# Fitting a minibinder to a Pedobacter CRP-like cAMP-binding protein

The starting design is a helical minibinder of 65 residues, which rests its first two helices against a CRP-like cAMP-binding protein from Pedobacter.

Target sequence: MKIKSIKEIKLFLNFFLPIINNTNRHALRYVFRHSIFEEIPSGNKISVDTFFGYSDSFILVLQGFVSGYILECPMPRRDVWLGVSGSVYFNESVVNEAKGFNLEALEDSWVLIIPRKELEKGCDDYPILNRLFSHLLFPNAIRDLNSITLLSKLDGSANKLRYFKTIYPKVWKQVPERIYRTYLIQPDF

Starting binder: DEKDIEEIAEYLKKLLRKARSGKFTKKEKEEARFFLDLAQYVIEDFSEKDRHRLFKIIAELYKFL

Computed backbone of the complex, before any changes:
Amino acid sequence: MKIKSIKEIKLFLNFFLPIINNTNRHALRYVFRHSIFEEIPSGNKISVDTFFGYSDSFILVLQGFVSGYILECPMPRRDVWLGVSGSVYFNESVVNEAKGFNLEALEDSWVLIIPRKELEKGCDDYPILNRLFSHLLFPNAIRDLNSITLLSKLDGSANKLRYFKTIYPKVWKQVPERIYRTYLIQPDF
Amino acid sequence: DEKDIEEIAEYLKKLLRKARSGKFTKKEKEEARFFLDLAQYVIEDFSEKDRHRLFKIIAELYKFL
Repeated sequence: MKIKSIKEIKLFLNFFLPIINNTNRHALRYVFRHSIFEEIPSGNKISVDTFFGYSDSFILVLQGFVSGYILECPMPRRDVWLGVSGSVYFNESVVNEAKGFNLEALEDSWVLIIPRKELEKGCDDYPILNRLFSHLLFPNAIRDLNSITLLSKLDGSANKLRYFKTIYPKVWKQVPERIYRTYLIQPDF
Repeated sequence: DEKDIEEIAEYLKKLLRKARSGKFTKKEKEEARFFLDLAQYVIEDFSEKDRHRLFKIIAELYKFL
């Protein structure tokens, strides 16, 4: 297990402190212990499937800006998610069919990868983890999914761009053209 | 590794200086308690020498929390 840095401890606390009180300390220690922290310098990429084997996981962006993508050789990669600080992605290995899920950092980023199985085990001992699941992880993941789904259904590049700026107001300028096209390609490109 | 150990030691010493000056707010005390709980978990994987050094600083800190 990689030794976690002071920055990672601080980022973890910043993300979870709105939920924490003294009765929840052991639950958050459980999540901290069973989660994988990854620092991804700008421009770097990681393969998420190397951390969770055959298990599903939640990917939390503690700080930064990442793009989530799948590889379908010989086809171009398909970026399917943009994550900003506070964003959550539910990575289902069954859906990926061993293609894997990958992250590219669009700025220096710190992510937390929580194995679904470990979170579920934790709920038996720490009932507050059900609230973490239902009040933070699921709502944030569903919000991102709804945003991407609407983006994919909007007609015309101008409407897609306008909506894109609405959902990523602070960072839309930072997205490279190559990734930006993935969300706007059909059928206007 | 050694970089992580020194990073933790420096931060703990900074917190201790603030604690001794009496300038902790209630919120800062609560954050420090959570930080120390997680840090102790990380420290458990260090060498005996490094654990002893860091736990000594932590023990002093708890006097102010």

All structures and binding outcomes here are computed predictions, and none comes from an assay.

On the binder's second helix, Phe34, Phe35 and Leu38 cover a hydrophobic target patch that includes Ile9, Phe12, Leu13 and Leu17. Beside them, binder Asp37 and Tyr41 face target Arg25, Arg29 and Arg33, while the first helix touches target Ile6 and Lys10. Mutations always refer to the binder, and each variant is built on and compared with the template, the best design so far.

## The hydrophobic patch and its surroundings

Problem: Should I expect E7M/D37S to leave binding intact, or change it?

Solution: The predicted change is for the worse. In the template, Glu7 touches target Ile6, and Asp37 forms a salt bridge with target Arg25. Serine lacks that charge, which may matter, but the variant cannot be placed reliably and neither mutation can be singled out.

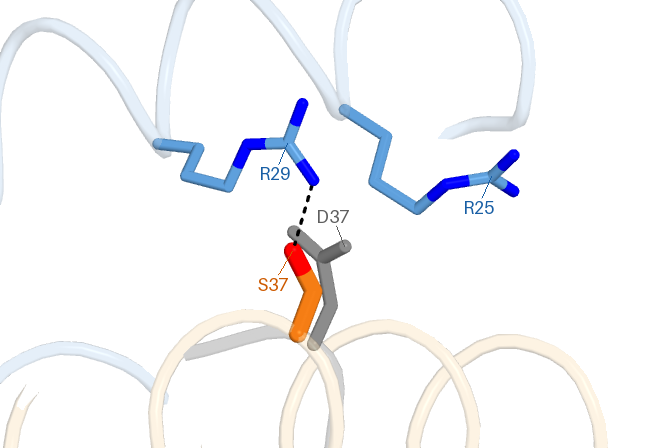
D37S beside target Arg25 and Arg29, with the old side chain gray, the new one orange and target residues blue. Here and below, any dashes link polar atoms that lie close in one sampled model; some don't hold up in repeat predictions, and the text doesn't count them.

Problem: Is A39I likely to strengthen binding?

Solution: Yes, the prediction favors it. Ala39 hardly reaches target Ile9, whereas isoleucine packs against it, probably burying more nonpolar surface. Binder Phe35 also gains contact with target Lys10. This variant becomes the template.

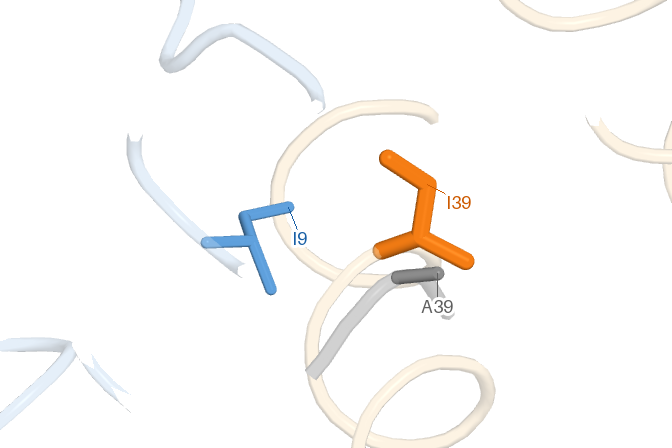
A39I beside target Ile9.

Problem: Is F34V/E44D a neutral change as far as binding goes?

Solution: No, it is modelled as detrimental. The short Val34 loses phenylalanine's contacts with target Leu17 and Leu28. Position 44 has no steady contact either way, so lost packing is the likelier cause.

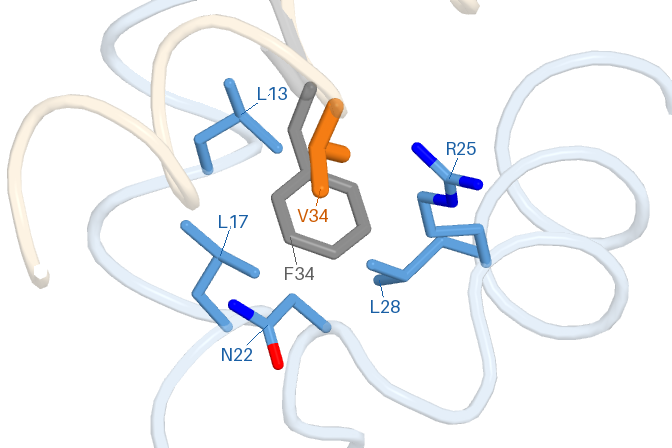
F34V among target Leu13, Leu17, Asn22, Arg25 and Leu28.

Problem: How does E10R look for binding?

Solution: Unremarkable, with predicted binding about the same. Neither side chain at this first-helix position holds a target contact, which probably explains why reversing the charge is tolerated. The template keeps Glu10.

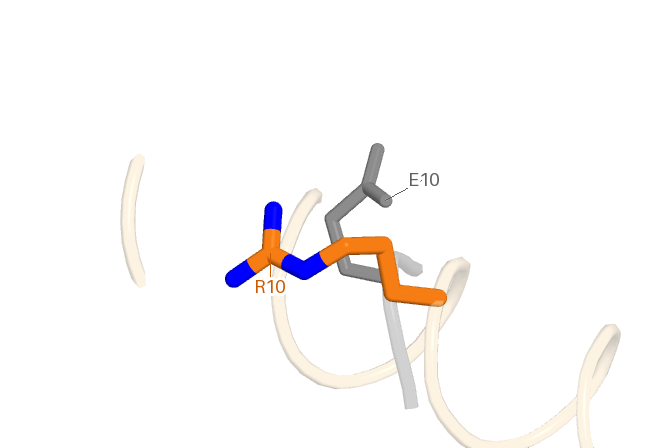
E10R, with no target residue near enough to draw.

Problem: Would the L38Q variant outcompete the template?

Solution: No, it is expected to lose badly. Leu38 nestles among target Ile9, Phe12, Leu13, Arg29 and Phe32. The variant has no trustworthy placement, but burying a polar amide in such oily surroundings is plausibly costly.

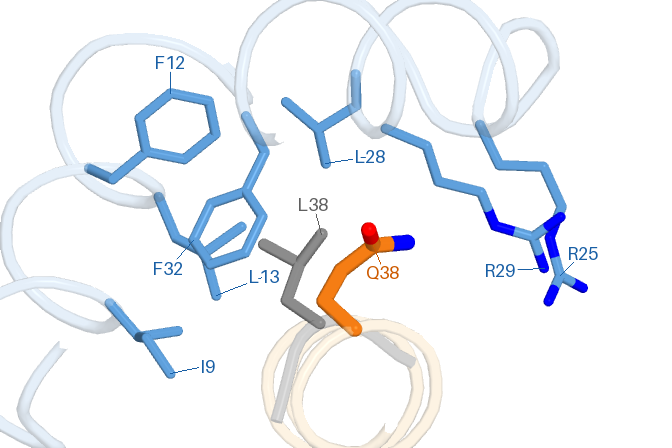
L38Q laid onto the template's pose, near target Ile9, Phe12, Leu13, Arg29 and Phe32.

Problem: I'm worried D4M/F34L might wreck binding. Should I be?

Solution: No, it is predicted to enhance it. Asp4 only grazes target Ile3, while the longer Met4 lies along target Ile3, Lys4 and Ser5. Leu34 stays hydrophobic and keeps target Leu17 and Asn22, though it sheds other contacts, and binder Asp37 loses its bridge to target Arg25. Methionine's packing may outweigh those losses, but the mutations are not separated. Both enter the template.

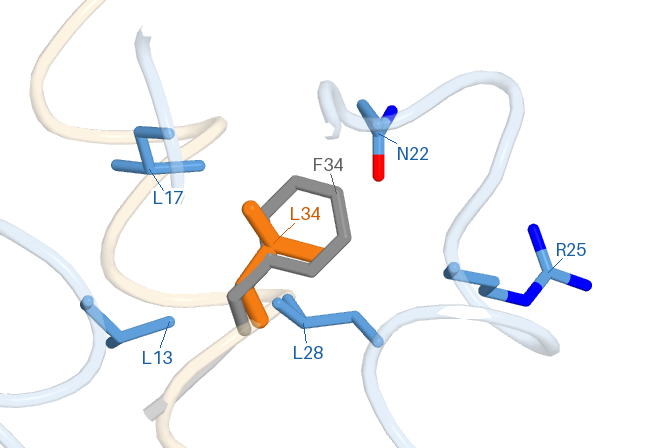
F34L among target Leu13, Leu17, Asn22, Arg25 and Leu28.

## The arginine-rich helix and the adjoining core

Problem: Should I expect Y41D/F55N to preserve binding, or alter it?

Solution: Alter it, for the better, by prediction. Asp41 retains tyrosine's neighbors and adds salt bridges to target Arg29 and Arg33, while binder Asp37 regains target Arg25. Position 55, on the third helix, makes no lasting contact, so charge pairing is the likelier explanation. Both mutations carry forward.

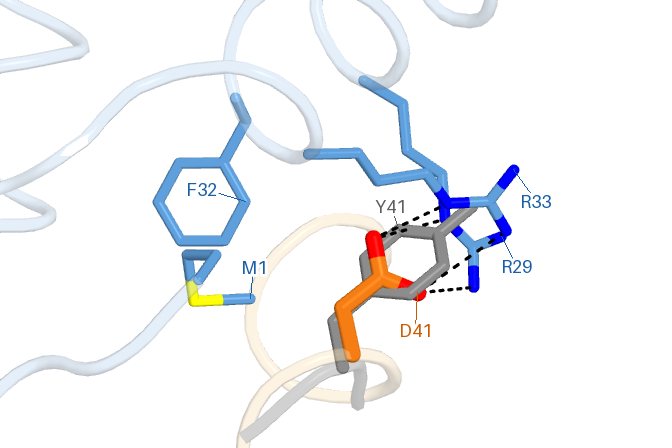
Y41D with target Met1, Arg29, Phe32 and Arg33.

Problem: Is E30Y/D37K likely to tighten binding?

Solution: No, it is predicted to weaken it greatly. Tyr30 gains a hydrogen bond to the backbone of target Asn22, but Lys37 forfeits the bridge to target Arg25. A positive charge facing arginines is probably repelled.

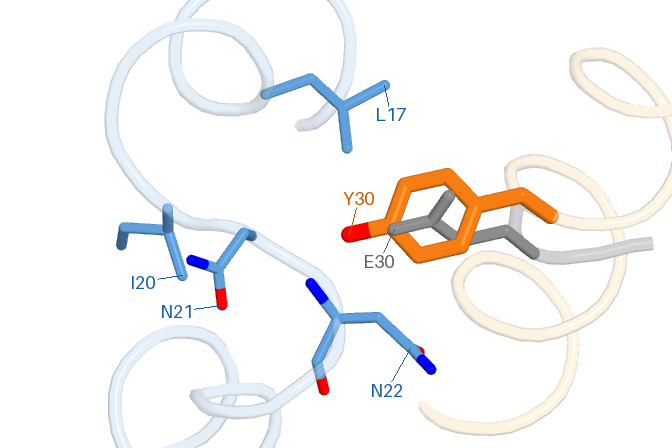
E30Y near target Leu17, Ile20, Asn21 and Asn22.

Problem: Is L38A neutral for binding?

Solution: No, the computed harm is large. Alanine only brushes target Ile9 and Phe32, vacating the space leucine fills. Together with L38Q, this suggests that the site needs both bulk and a nonpolar surface.

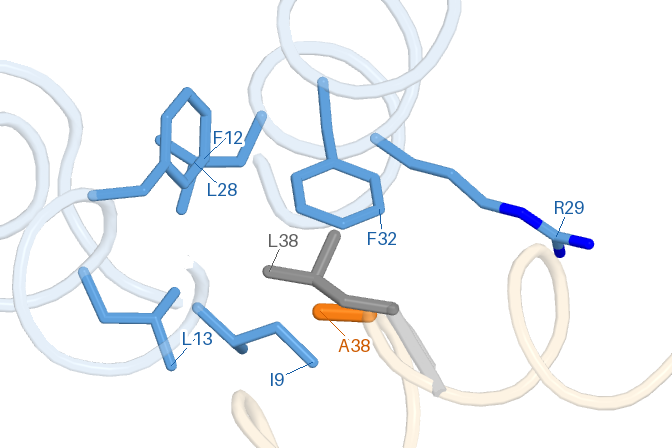
L38A among target Ile9, Phe12, Leu13, Leu28, Arg29 and Phe32.

Problem: How does Y11E/E31R look for binding?

Solution: Predicted binding hardly moves. Glu11 keeps tyrosine's contacts and adds a salt bridge to target Lys10. Arg31 leans on target Leu13 and Leu17, which Glu31 only skims, and hydrogen-bonds to target Asn14. The contacts do not explain the lack of gain, and the template stands.

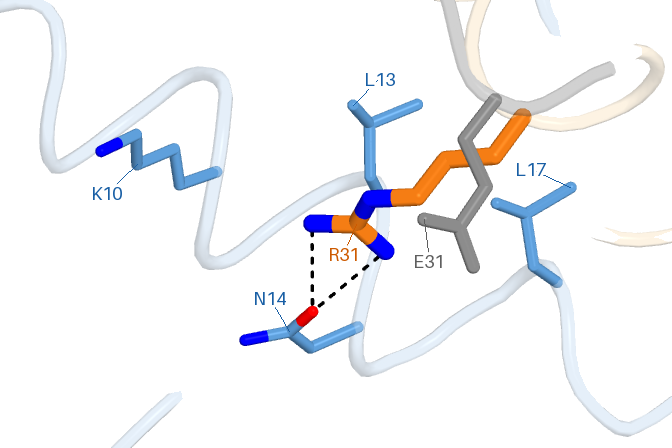
E31R near target Lys10, Leu13, Asn14 and Leu17.

Problem: Would R33H/V42L beat the template for the target?

Solution: No, it is expected to lose. Position 33 is marginal to the interface with either residue. Leu42 keeps target Met1 and Ile3 but loses valine's contact with target Phe32, so the larger side chain may fit less well.

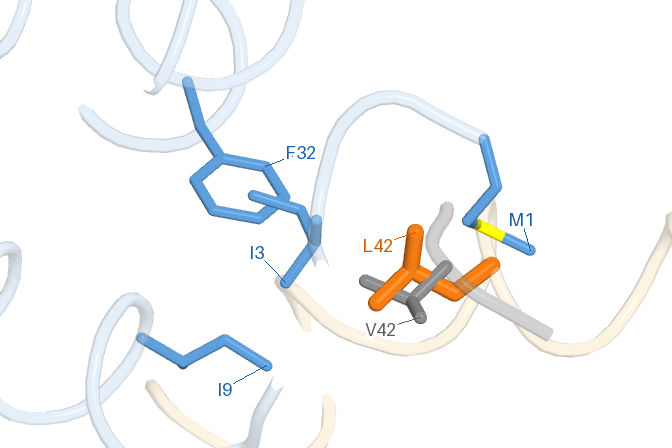
V42L with target Met1, Ile3, Ile9 and Phe32.

Problem: Should I worry that Y11D/L34Q might wreck binding?

Solution: Yes, binding is predicted to worsen sharply. In the template, Tyr11 rests on target Ile6 and Lys10, and Leu34 meets target Leu13, Leu17 and Leu28. Polar replacements could spoil either patch, but the variant's placement is too uncertain to tell.

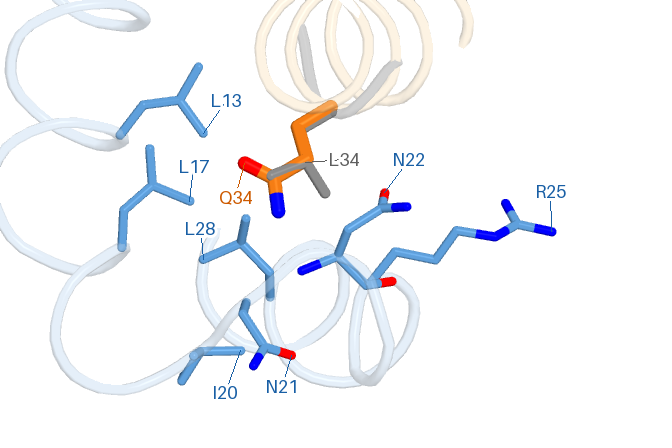
L34Q laid onto the template's pose, near target Leu13, Leu17, Asn22, Arg25 and Leu28.

Problem: Should I expect E30Q/F35D to leave binding intact, or change it?

Solution: The modelled change is much for the worse. Gln30 gains a hydrogen bond to target Asn22, and Asp35 pairs with target Lys10. Neither appears to repay the loss of the phenylalanine ring against target Ile6 and Ile9.

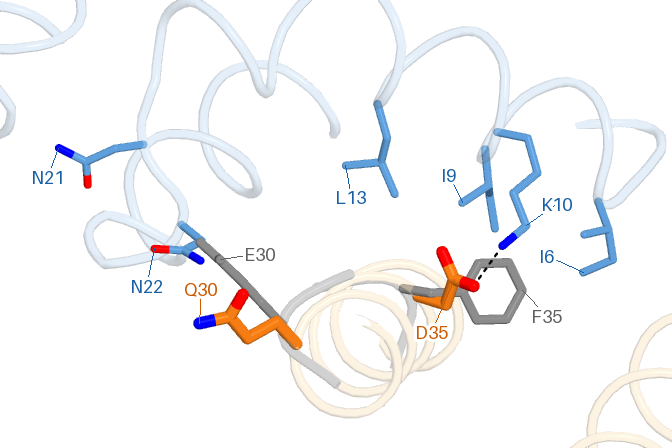
E30Q/F35D with target Ile6, Ile9, Lys10, Leu13, Asn21 and Asn22.

Problem: Is F35A/D37S likely to strengthen binding?

Solution: No, weaker binding is expected. Ala35 no longer reaches target Ile6 and Ile9, and Ser37 touches target Arg29 instead of bridging to target Arg25. Lost packing and lost charge may both contribute.

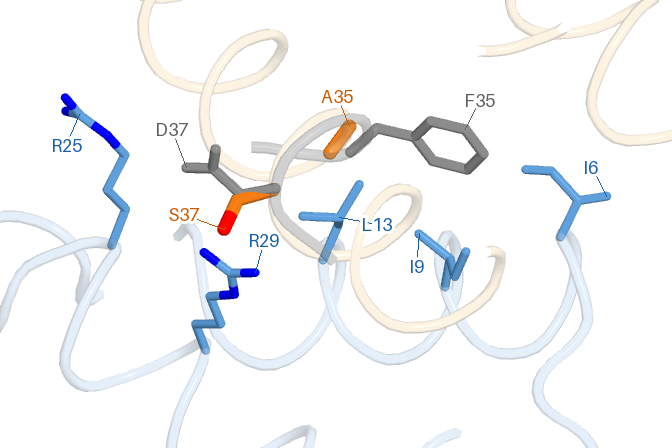
F35A/D37S with target Ile6, Ile9, Leu13, Arg25 and Arg29.

## The loop between the target's helices and the interface rim

Problem: Is Y11E/E31V a neutral change for binding?

Solution: No, it is predicted to be beneficial. Glu11 again bridges to target Lys10. Val31 packs against Ile20 in the target's loop, and binder Lys27 gains hydrogen bonds to the backbone of target Leu17 and Ile20. Comparison with Y11E/E31R favors valine over arginine at 31, though Glu11's own share is unknown. Both mutations join the template.

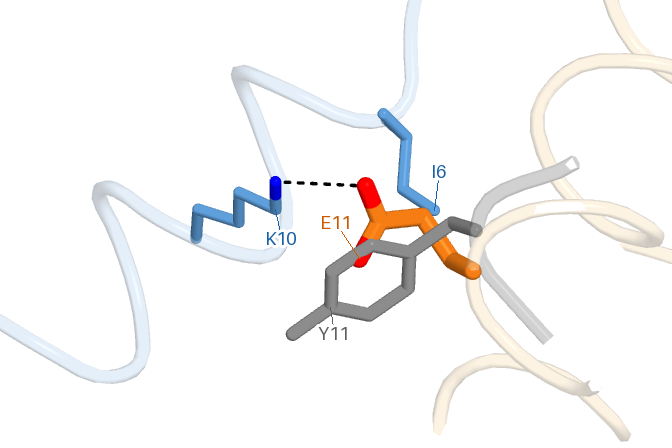
Y11E beside target Ile6 and Lys10.

Problem: How does V31Q/D37I look for binding?

Solution: Poor, as modelled binding deteriorates. Gln31 trades target Ile20 for Leu17, and binder Lys27 loses its hydrogen bonds to the target backbone. Ile37 touches target Arg25 and Arg29 but cannot form a salt bridge. Either mutation could be responsible.

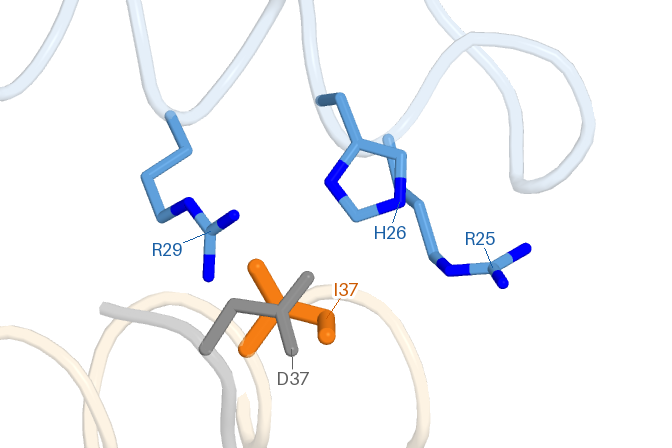
D37I near target Arg25, His26 and Arg29.

Problem: Would the E30Q variant outcompete the template?

Solution: Plausibly not, since they are predicted to be evenly matched. Both side chains rest against target Asn21, so the charge seems dispensable. This also points to F35D as the damaging half of E30Q/F35D, albeit on a different template. Glu30 stays.

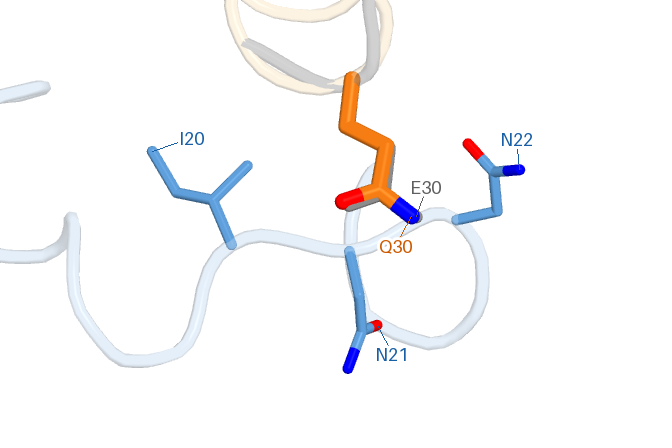
E30Q near target Ile20, Asn21 and Asn22.

## The whole interface

The best design carries D4M/Y11E/E31V/F34L/A39I/Y41D/F55N. Its interface is modelled with confidence, and it is predicted to bind far better than the start.

Final binder: DEKMIEEIAEELKKLLRKARSGKFTKKEKEVARLFLDLIQDVIEDFSEKDRHRLNKIIAELYKFL

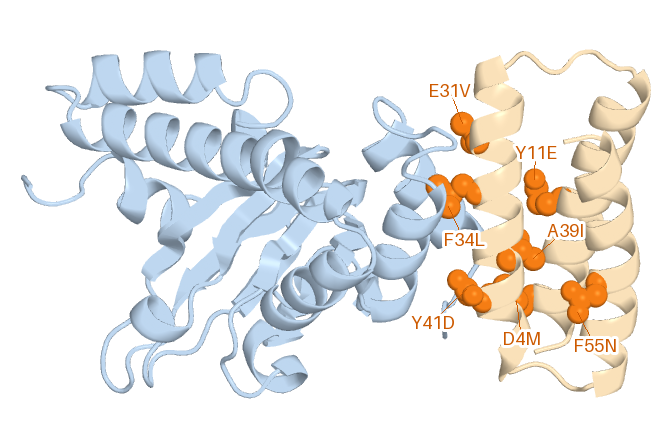
The final complex, with the target pale blue, the binder pale orange and side chains that differ from the start as orange spheres.

The predictions favor a hydrophobic face on the binder's second helix. Single mutations give the clearest evidence, for leucine at 38 and for isoleucine over alanine at 39. Paired mutations suggest phenylalanine at 35, leucine or phenylalanine at 34, valine at 31 and 42, and methionine at 4 on the first helix.

Around that face, they favor acidic binder residues opposite the target's positive charges: Asp37 by Arg25, Asp41 by Arg29 and Arg33 and, less certainly, Glu11 by Lys10. They disfavor small or polar side chains at 34, 35 and 38, and every variant that replaces Asp37 fares worse, though each carries a second mutation. Salt bridges appear useful when they add to the hydrophobic packing, but make a poor substitute for it.